# A nanobody against a coronafacic acid synthetase component

## The starting design and how it sits

The starting design is a 125-residue nanobody (VHH) modelled against a bacterial coronafacic acid synthetase component. All structures and changes in binding described here are computed, and none is confirmed by measurement.

Target sequence: MNPTPLANTSPVLRASASTRGDATNPYPARVKHAVRYADPLAWAWVLAIGEATEPLGESFRSTVERCALIQVGPEAPPDAMTQTARDALRGFASPLRFPAATPSAPTGLACIVHGIRGPTLTLTMPVADGAGIALALSAAWLSRGVSDYALIGTAVTRHGAPYAACVVLTRGEGPAVDPALLVKTLLPEPCAHD

Starting design: EVQLVESGGGVVQPGRSLRLSCAASGFTISSYYMHWVRQAPGKGLEWIGNIETDGTTNYNPSLKSLVTISRDDSTNTLYLQMNSLRAEDTAIYYCARTNPYSYFSPDNIGFLQYWGKGTLVTVSS

Modelled complex:
Amino acid sequence: MNPTPLANTSPVLRASASTRGDATNPYPARVKHAVRYADPLAWAWVLAIGEATEPLGESFRSTVERCALIQVGPEAPPDAMTQTARDALRGFASPLRFPAATPSAPTGLACIVHGIRGPTLTLTMPVADGAGIALALSAAWLSRGVSDYALIGTAVTRHGAPYAACVVLTRGEGPAVDPALLVKTLLPEPCAHD
Amino acid sequence: EVQLVESGGGVVQPGRSLRLSCAASGFTISSYYMHWVRQAPGKGLEWIGNIETDGTTNYNPSLKSLVTISRDDSTNTLYLQMNSLRAEDTAIYYCARTNPYSYFSPDNIGFLQYWGKGTLVTVSS
């Protein structure tokens, strides 16, 4: 019998998902109020989180209070920004549309939809620059027991359409993650089939 | 809940063969692309190969003559047969899945949808 190798002290990659293209509210039972001003980019982010966490089942759903969420490289939601600018040209500012145009709006919507109540953060820098920071924070929250899951992702416009990706990090056994792997996982090279 | 549990690792002498297993639960493995990936000490993740839903296998060209991937749908188990093992094959071996319609690139395997815990193979004299 051979001993198990040294336990991985870094966060490990448990799951991931990405979404592309049009997104509408993918979880209508979870949000019963009208959210008609939520940007398609925010819905893409919500969907990517849901798809990344789906394989986790009840282990995730029972621990949302101990789930951290970091969004990196967000742009302001582009459709909401455009419509807010059109309203301003008419001398109007919508109290519902303007807040939906902020860089943190997609993360706020995701927390509402998925019930996430742990630490949340929006890093408004490119994914390549923010991935190391996001990973370091996630590692700290996981190792200190603040969180059992750390979700890191991005929601951006790629090739004229919403794109979002989410990775799920945990303690325990699995492949170790460094910032370079995180960047490639969140923003893979474009492919002809996309 | 999805689980992937690799087994069959251990210490093995160079030149020998070894078969790894990956027991899957919470989903039907024939409905997903299933992959083997390894990570040698101090190295990045290296894709070994996959088996597609229709049973088609694809392999990393550098490993193609040394490995065979198969699955047994009746036991929901994925297999990796490795032959002529060398010291450089020492690694933690992971199984992972992807949805057939999800983005995947052999050059960026951190994008695989769900990962197992791994099993250690040590090739040593």

Numbering is sequential along each chain and follows no antibody scheme. The binder meets the target with its framework and its third hypervariable loop, CDR3. The backbones of binder L112, Q113 and W115 hydrogen bond to a target strand at R14 and S16, while binder N108 bonds to the backbone of target K184 in a helix. In the framework, E1 and V2 lie against the target helix carrying P55, L56 and S59, and binder L45, Y94 and W115 gather around target P175.

Each mutant is made from the parent sequence, meaning the best design up to that point, and is compared with it.

## CDR3 positions 110, 111 and 101

If G to Q at position 110 is engineered into the binder, the target is predicted to find it a looser partner, so the parent sequence stands. Glycine only grazes target S16 and T185. Glutamine bonds through its backbone to target S16, hydrogen bonds to the backbone of target K184, and rests against target K184 and T185. These added contacts do not explain the loss, but the loop may need glycine's small size or backbone freedom.

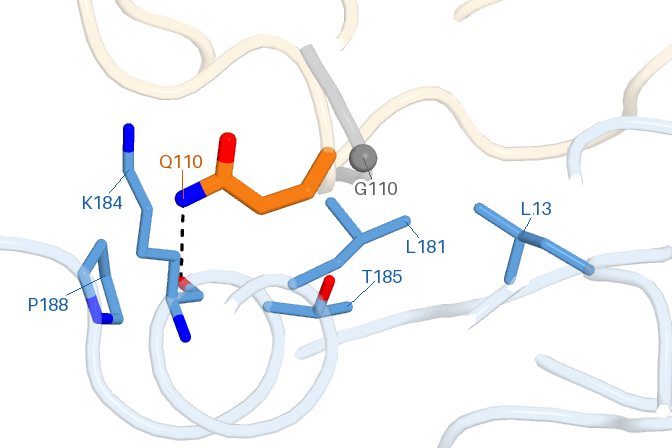
G to Q at position 110, with the old side chain in gray, the new one in orange, and target residues including L181, K184 and T185 in blue. The close-ups each come from a single predicted structure, whose polar contacts are dashed; the text goes by what most predictions agree on, which may be fewer bonds.

As a variant of the parent sequence, F to K at position 111 is a stronger predicted binder, and it becomes the new parent. Phenylalanine lies against target S18, whereas lysine rests on target T185 and hydrogen bonds to its backbone and to target Y163. A flexible side chain ending in a hydrogen bond donor seems to suit these polar groups. The gain comes even though binder L45 loses contact with target P175, and binder Y103 with target C191.

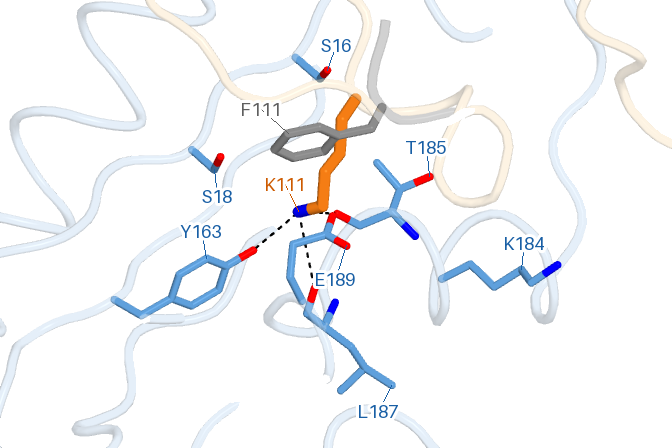
F to K at position 111, with target residues including S18, Y163, T185 and L187.

Introducing Y to R at position 101 increases the binder's computed affinity, and R101 is carried forward alongside K111. Neither tyrosine nor arginine holds a steady contact with the target, so the contacts give no explanation. An effect on loop shape or overall charge is possible.

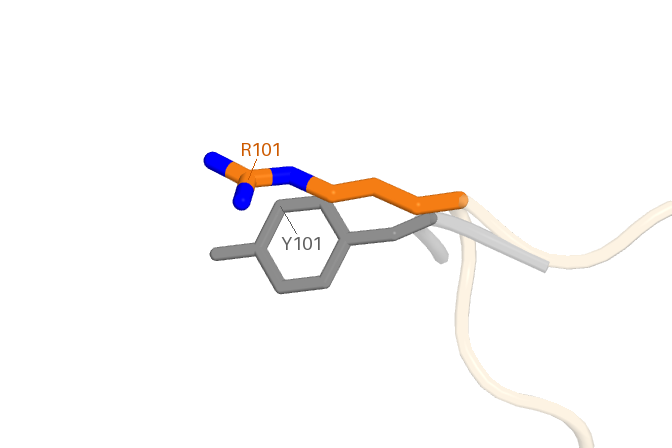
Y to R at position 101, with no target residue near enough to be drawn.

## Along the target strand and around target K184 and E189

With Y to R at position 114, the target is expected to find the binder a looser partner, and the mutation is dropped. The tyrosine ring lies against target R14 and P55, spanning strand and helix, while arginine touches target A15 instead. Binder W115 and G116 also lose backbone hydrogen bonds to target R14. The ring probably helps position that target arginine, which another positive side chain would do poorly.

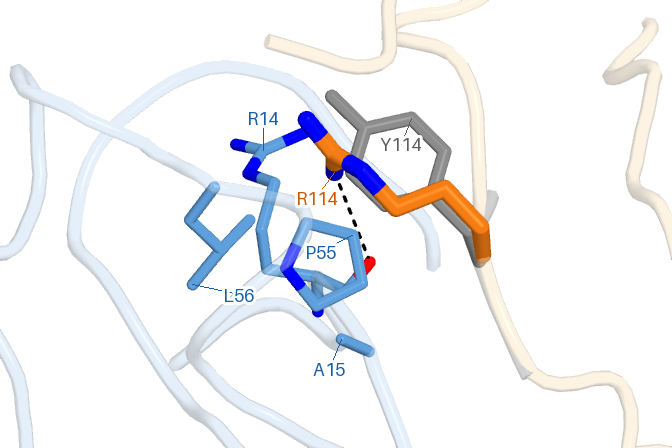
Y to R at position 114, with target R14, A15, P55 and L56.

The mutant with Y to W at position 103 is modelled as about as effective a binder as the parent sequence, which stays in place. Tyrosine rests on target E189, and the larger tryptophan covers target P190 as well. Extra coverage of this stretch near the target's C terminus appears to add little.

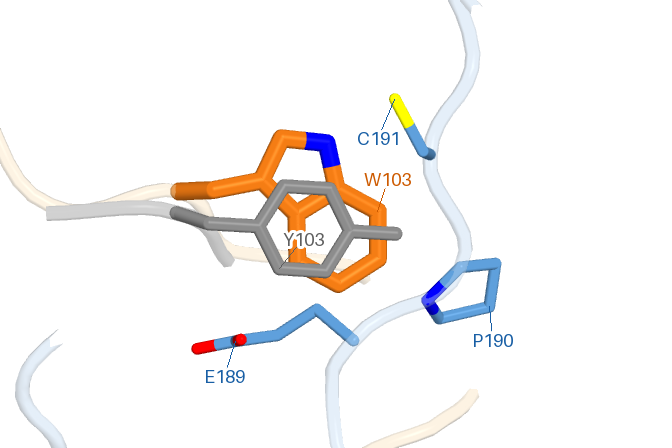
Y to W at position 103, with target E189, P190 and C191.

Introducing Q to F at position 113 sharply decreases predicted affinity, so glutamine stays. Both residues pair backbone to backbone with target S16. Elsewhere, binder L112 gains contact with target A17 and binder Y103 leaves target E189. These small changes do not account for so large a loss, though the mutation may leave a hydrophobic ring without a partner.

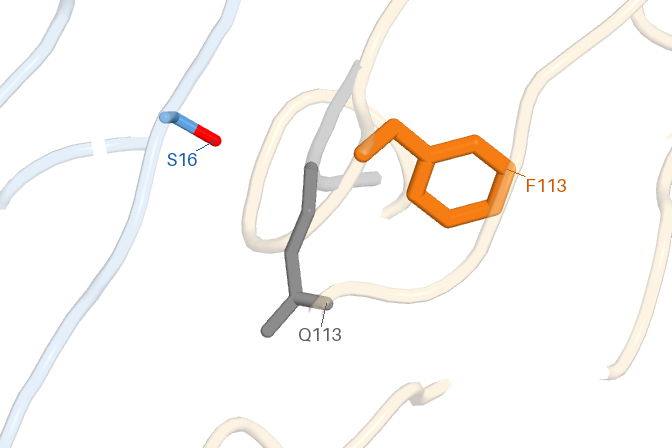
Q to F at position 113, with target S16.

If I to N at position 109 is built in, the target is predicted to find the binder a far looser partner, and isoleucine is retained. Isoleucine only brushes target L181, yet with asparagine, which has no steady contact, the pose shifts. Binder R101 forms a salt bridge with target E51, and binder Q113 reaches target P55 and the backbone of target E51. Meanwhile binder D107 and N108 lose their hydrogen bonds to target K184, and binder Y103 comes off target E189. The hydrophobic isoleucine may support the loop shape that those lost contacts require.

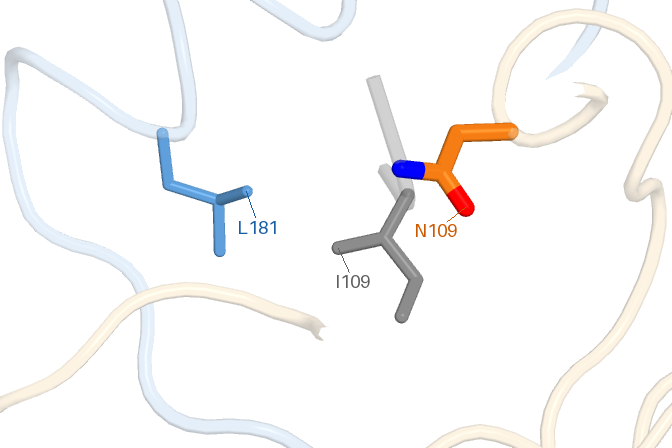
I to N at position 109, with target L181.

As a variant of the parent sequence, Y to N at position 103 is computed to bind about equally well and is not adopted. Asparagine merely skims target E189, where tyrosine lies firmly against it. This suggests that the ring's contact contributes little.

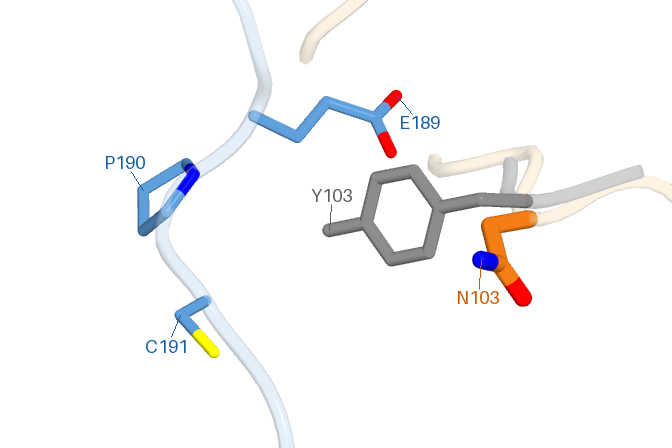
Y to N at position 103, with target E189, P190 and C191.

Introducing N to F at position 108 lowers the modelled affinity, so the parent sequence is kept. Asparagine nestles against target K184 and E189, hydrogen bonding to the backbone of the former and also to the latter. The phenylalanine side chain cannot make such bonds and finds no steady contact. The pose shifts, bringing binder Q113 to target E51 and P55, while binder Y103, D107 and K111 lose their links to target E189, K184 and Y163, respectively. Asparagine therefore looks like a polar anchor for the loop.

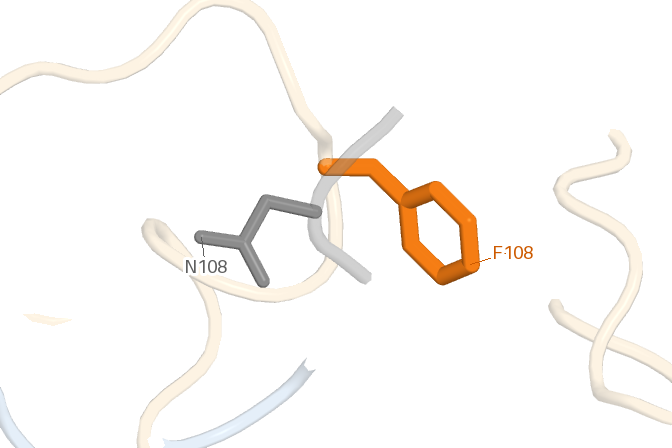
N to F at position 108, with the old binder laid onto the new pose and no target residue near enough to be drawn.

With K to F at position 111, the target is expected to find the binder a much looser partner, and lysine stays. In the parent sequence, lysine hydrogen bonds to target Y163 and to the backbones of target T185 and L187. Phenylalanine trades these for contact with target P188, and binder Y103 loses target E189. This reversal shows that the preference for lysine also holds with R101 in the binder.

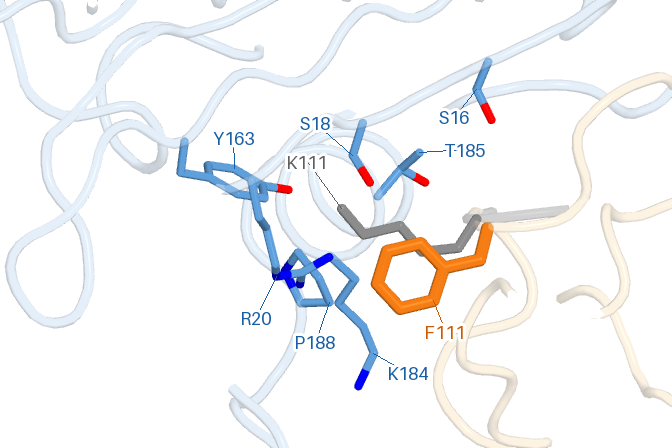
K to F at position 111, with target residues including Y163, T185 and P188.

The mutant with D to S at position 107 is predicted to be about as effective a binder as the parent sequence, which keeps aspartate. Either residue hydrogen bonds to target K184 through its own backbone. That probably explains why the negative charge is dispensable, even near a lysine.

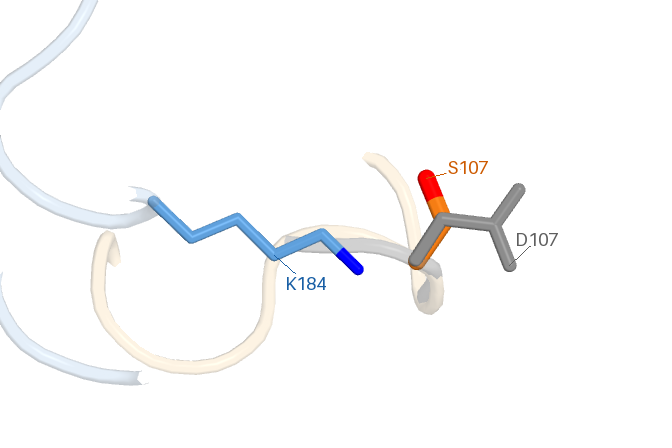
D to S at position 107, with target K184.

Introducing Y to R at position 103 leaves computed affinity about unchanged, and the mutation is not kept. Arginine exchanges the contact with target E189 for a salt bridge with target D194, but also comes near the like charge of target R20. Attraction and repulsion may cancel, or a salt bridge at the very end of the chain may be worth little.

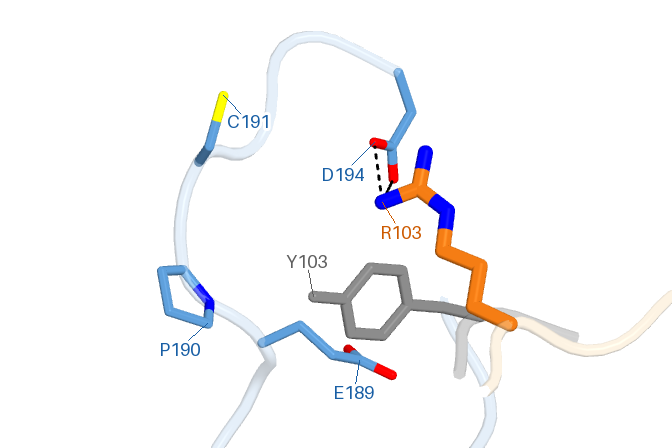
Y to R at position 103, with target E189, P190, C191 and D194.

If Y to A at position 103 is engineered in, the target is predicted to find the binder an essentially unchanged partner, so the parent sequence stands. Alanine gives up the contact with target E189 and makes no steady replacement. Removing the ring at no clear cost is good evidence that this side chain does not carry the interface.

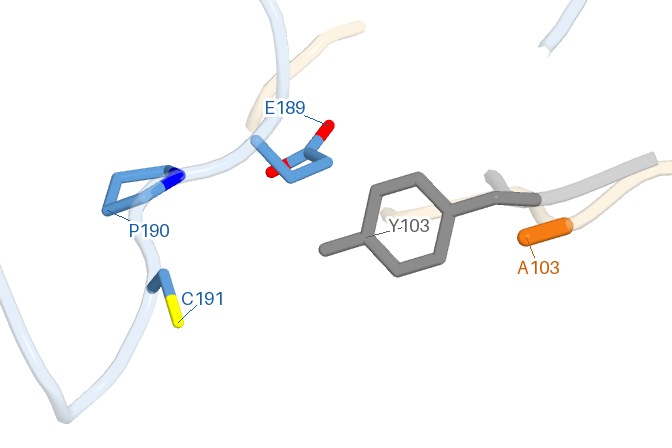
Y to A at position 103, with target E189, P190 and C191.

## The flanks and middle of CDR3

As a variant of the parent sequence, G to E at position 110 is a weaker predicted binder and is set aside. The parent's glycine makes a backbone hydrogen bond to target S16. Glutamate instead lies against target L181, K184 and T185 and forms a salt bridge with that lysine, while binder N108 loses its hold on target K184. The new charge pair seems not to repay the disturbance to the loop.

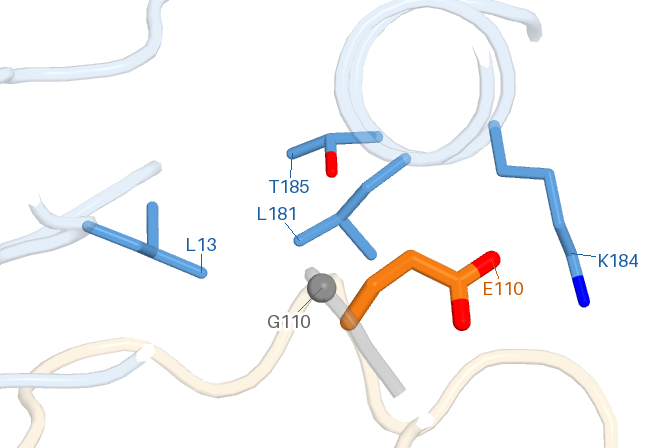
G to E at position 110, with target L13, L181, K184 and T185.

Introducing L to N at position 112 leaves modelled affinity about the same, and leucine remains. Leucine bonds through its backbone to target S16, whereas asparagine touches target A17 and hydrogen bonds to the backbone of target S18. Binder D107 and N108 lose their bonds to target K184, and binder Y103 leaves target E189. The new contacts along the strand may offset these losses.

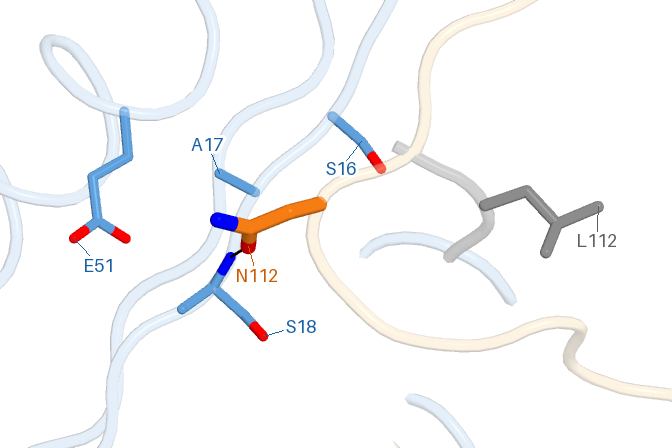
L to N at position 112, with the old binder laid onto the new pose and target S16, A17, S18 and E51 drawn.

With R to G at position 97, the target is expected to find the binder a looser partner, so arginine is retained. Arginine has only glancing contact with target E54 and P55, and glycine has no steady contact. Nearby, binder Y114 comes away from target R14, and binder W115 and G116 lose backbone hydrogen bonds to it. Binder R97 may therefore act indirectly, bracing the base of CDR3.

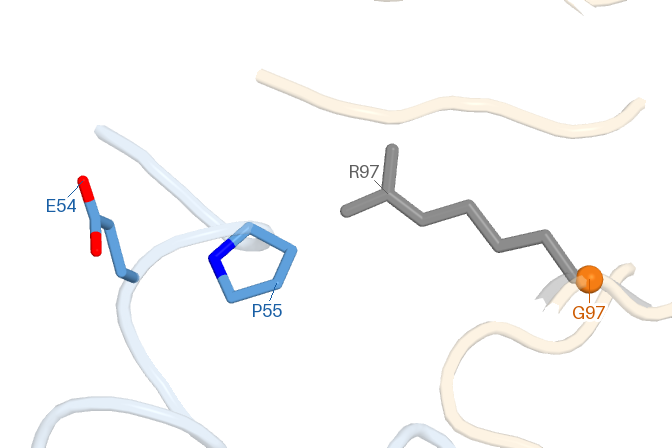
R to G at position 97, with target E54 and P55.

The mutant with G to T at position 110 is computed to be a weaker binder than the parent sequence and is dropped. Threonine sits against target L181 and T185 and hydrogen bonds to the latter, but lacks glycine's backbone bond to target S16. Glutamine, glutamate and threonine all add contacts here and all fare worse, which points to a need for glycine's compactness or flexibility.

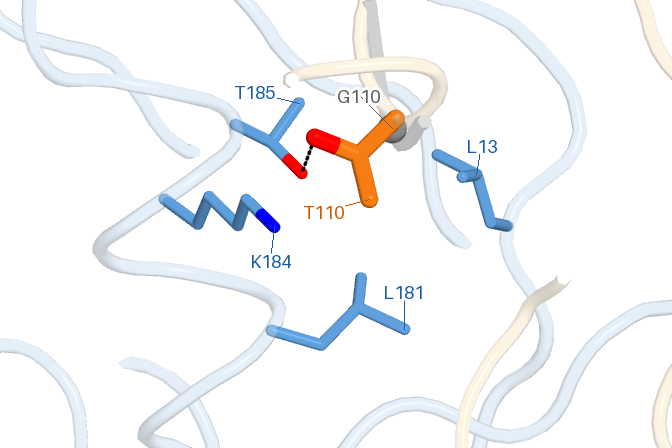
G to T at position 110, with target L13, L181, K184 and T185.

Introducing Y to H at position 103 leaves predicted affinity about where it is, and tyrosine stays. Histidine hydrogen bonds to target E189 where tyrosine rests against it. As with the other mutations at this position, the kind of contact seems to matter little.

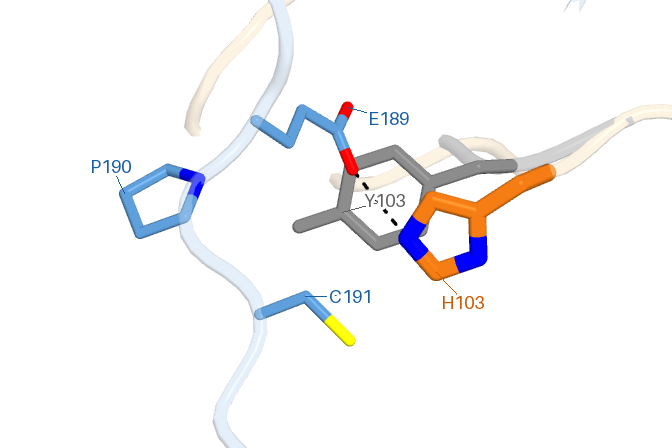
Y to H at position 103, with target E189, P190 and C191.

## The whole interface

The best design overall carries F to K at position 111 and Y to R at position 101. It is predicted to bind far better than the starting design, and its interface is modelled with confidence.

Final design: EVQLVESGGGVVQPGRSLRLSCAASGFTISSYYMHWVRQAPGKGLEWIGNIETDGTTNYNPSLKSLVTISRDDSTNTLYLQMNSLRAEDTAIYYCARTNPRSYFSPDNIGKLQYWGKGTLVTVSS

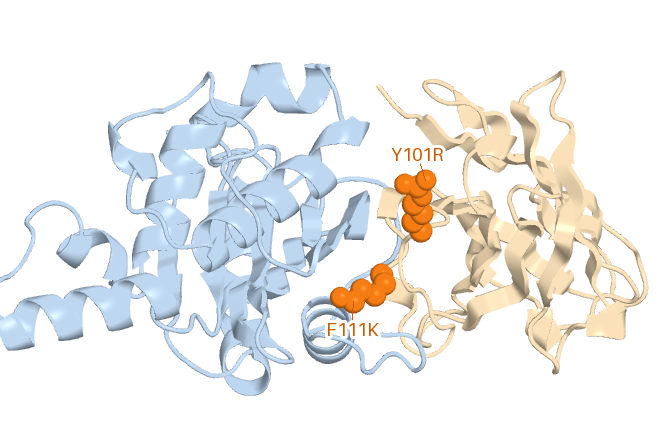
The final complex, with the target in pale blue, the binder in pale orange, and the side chains that differ from the start, R101 and K111, as orange spheres.

The predictions favor a binder whose backbone at positions 110, 112, 113, 115 and 116 hydrogen bonds to the target strand at R14 and S16, with tyrosine at 114 lying across target R14 and P55. Framework contacts around target P55 and P175 flank this stretch, though no mutant tests those framework residues. In CDR3, the favored anchors are polar: lysine at 111 for target Y163 and the nearby target backbone, and asparagine at 108 for target K184 and E189. Glycine at 110, isoleucine at 109, glutamine at 113 and arginine at 97 and 101 are also preferred, possibly for their effects on the loop itself. Position 103 accepts varied side chains, 107 tolerates serine and 112 tolerates asparagine, all without clear gain.

The predictions argue against phenylalanine at binder positions 108, 111 or 113, arginine at 114, asparagine at 109, glycine at 97, and adding a side chain at 110, even one that makes new contacts.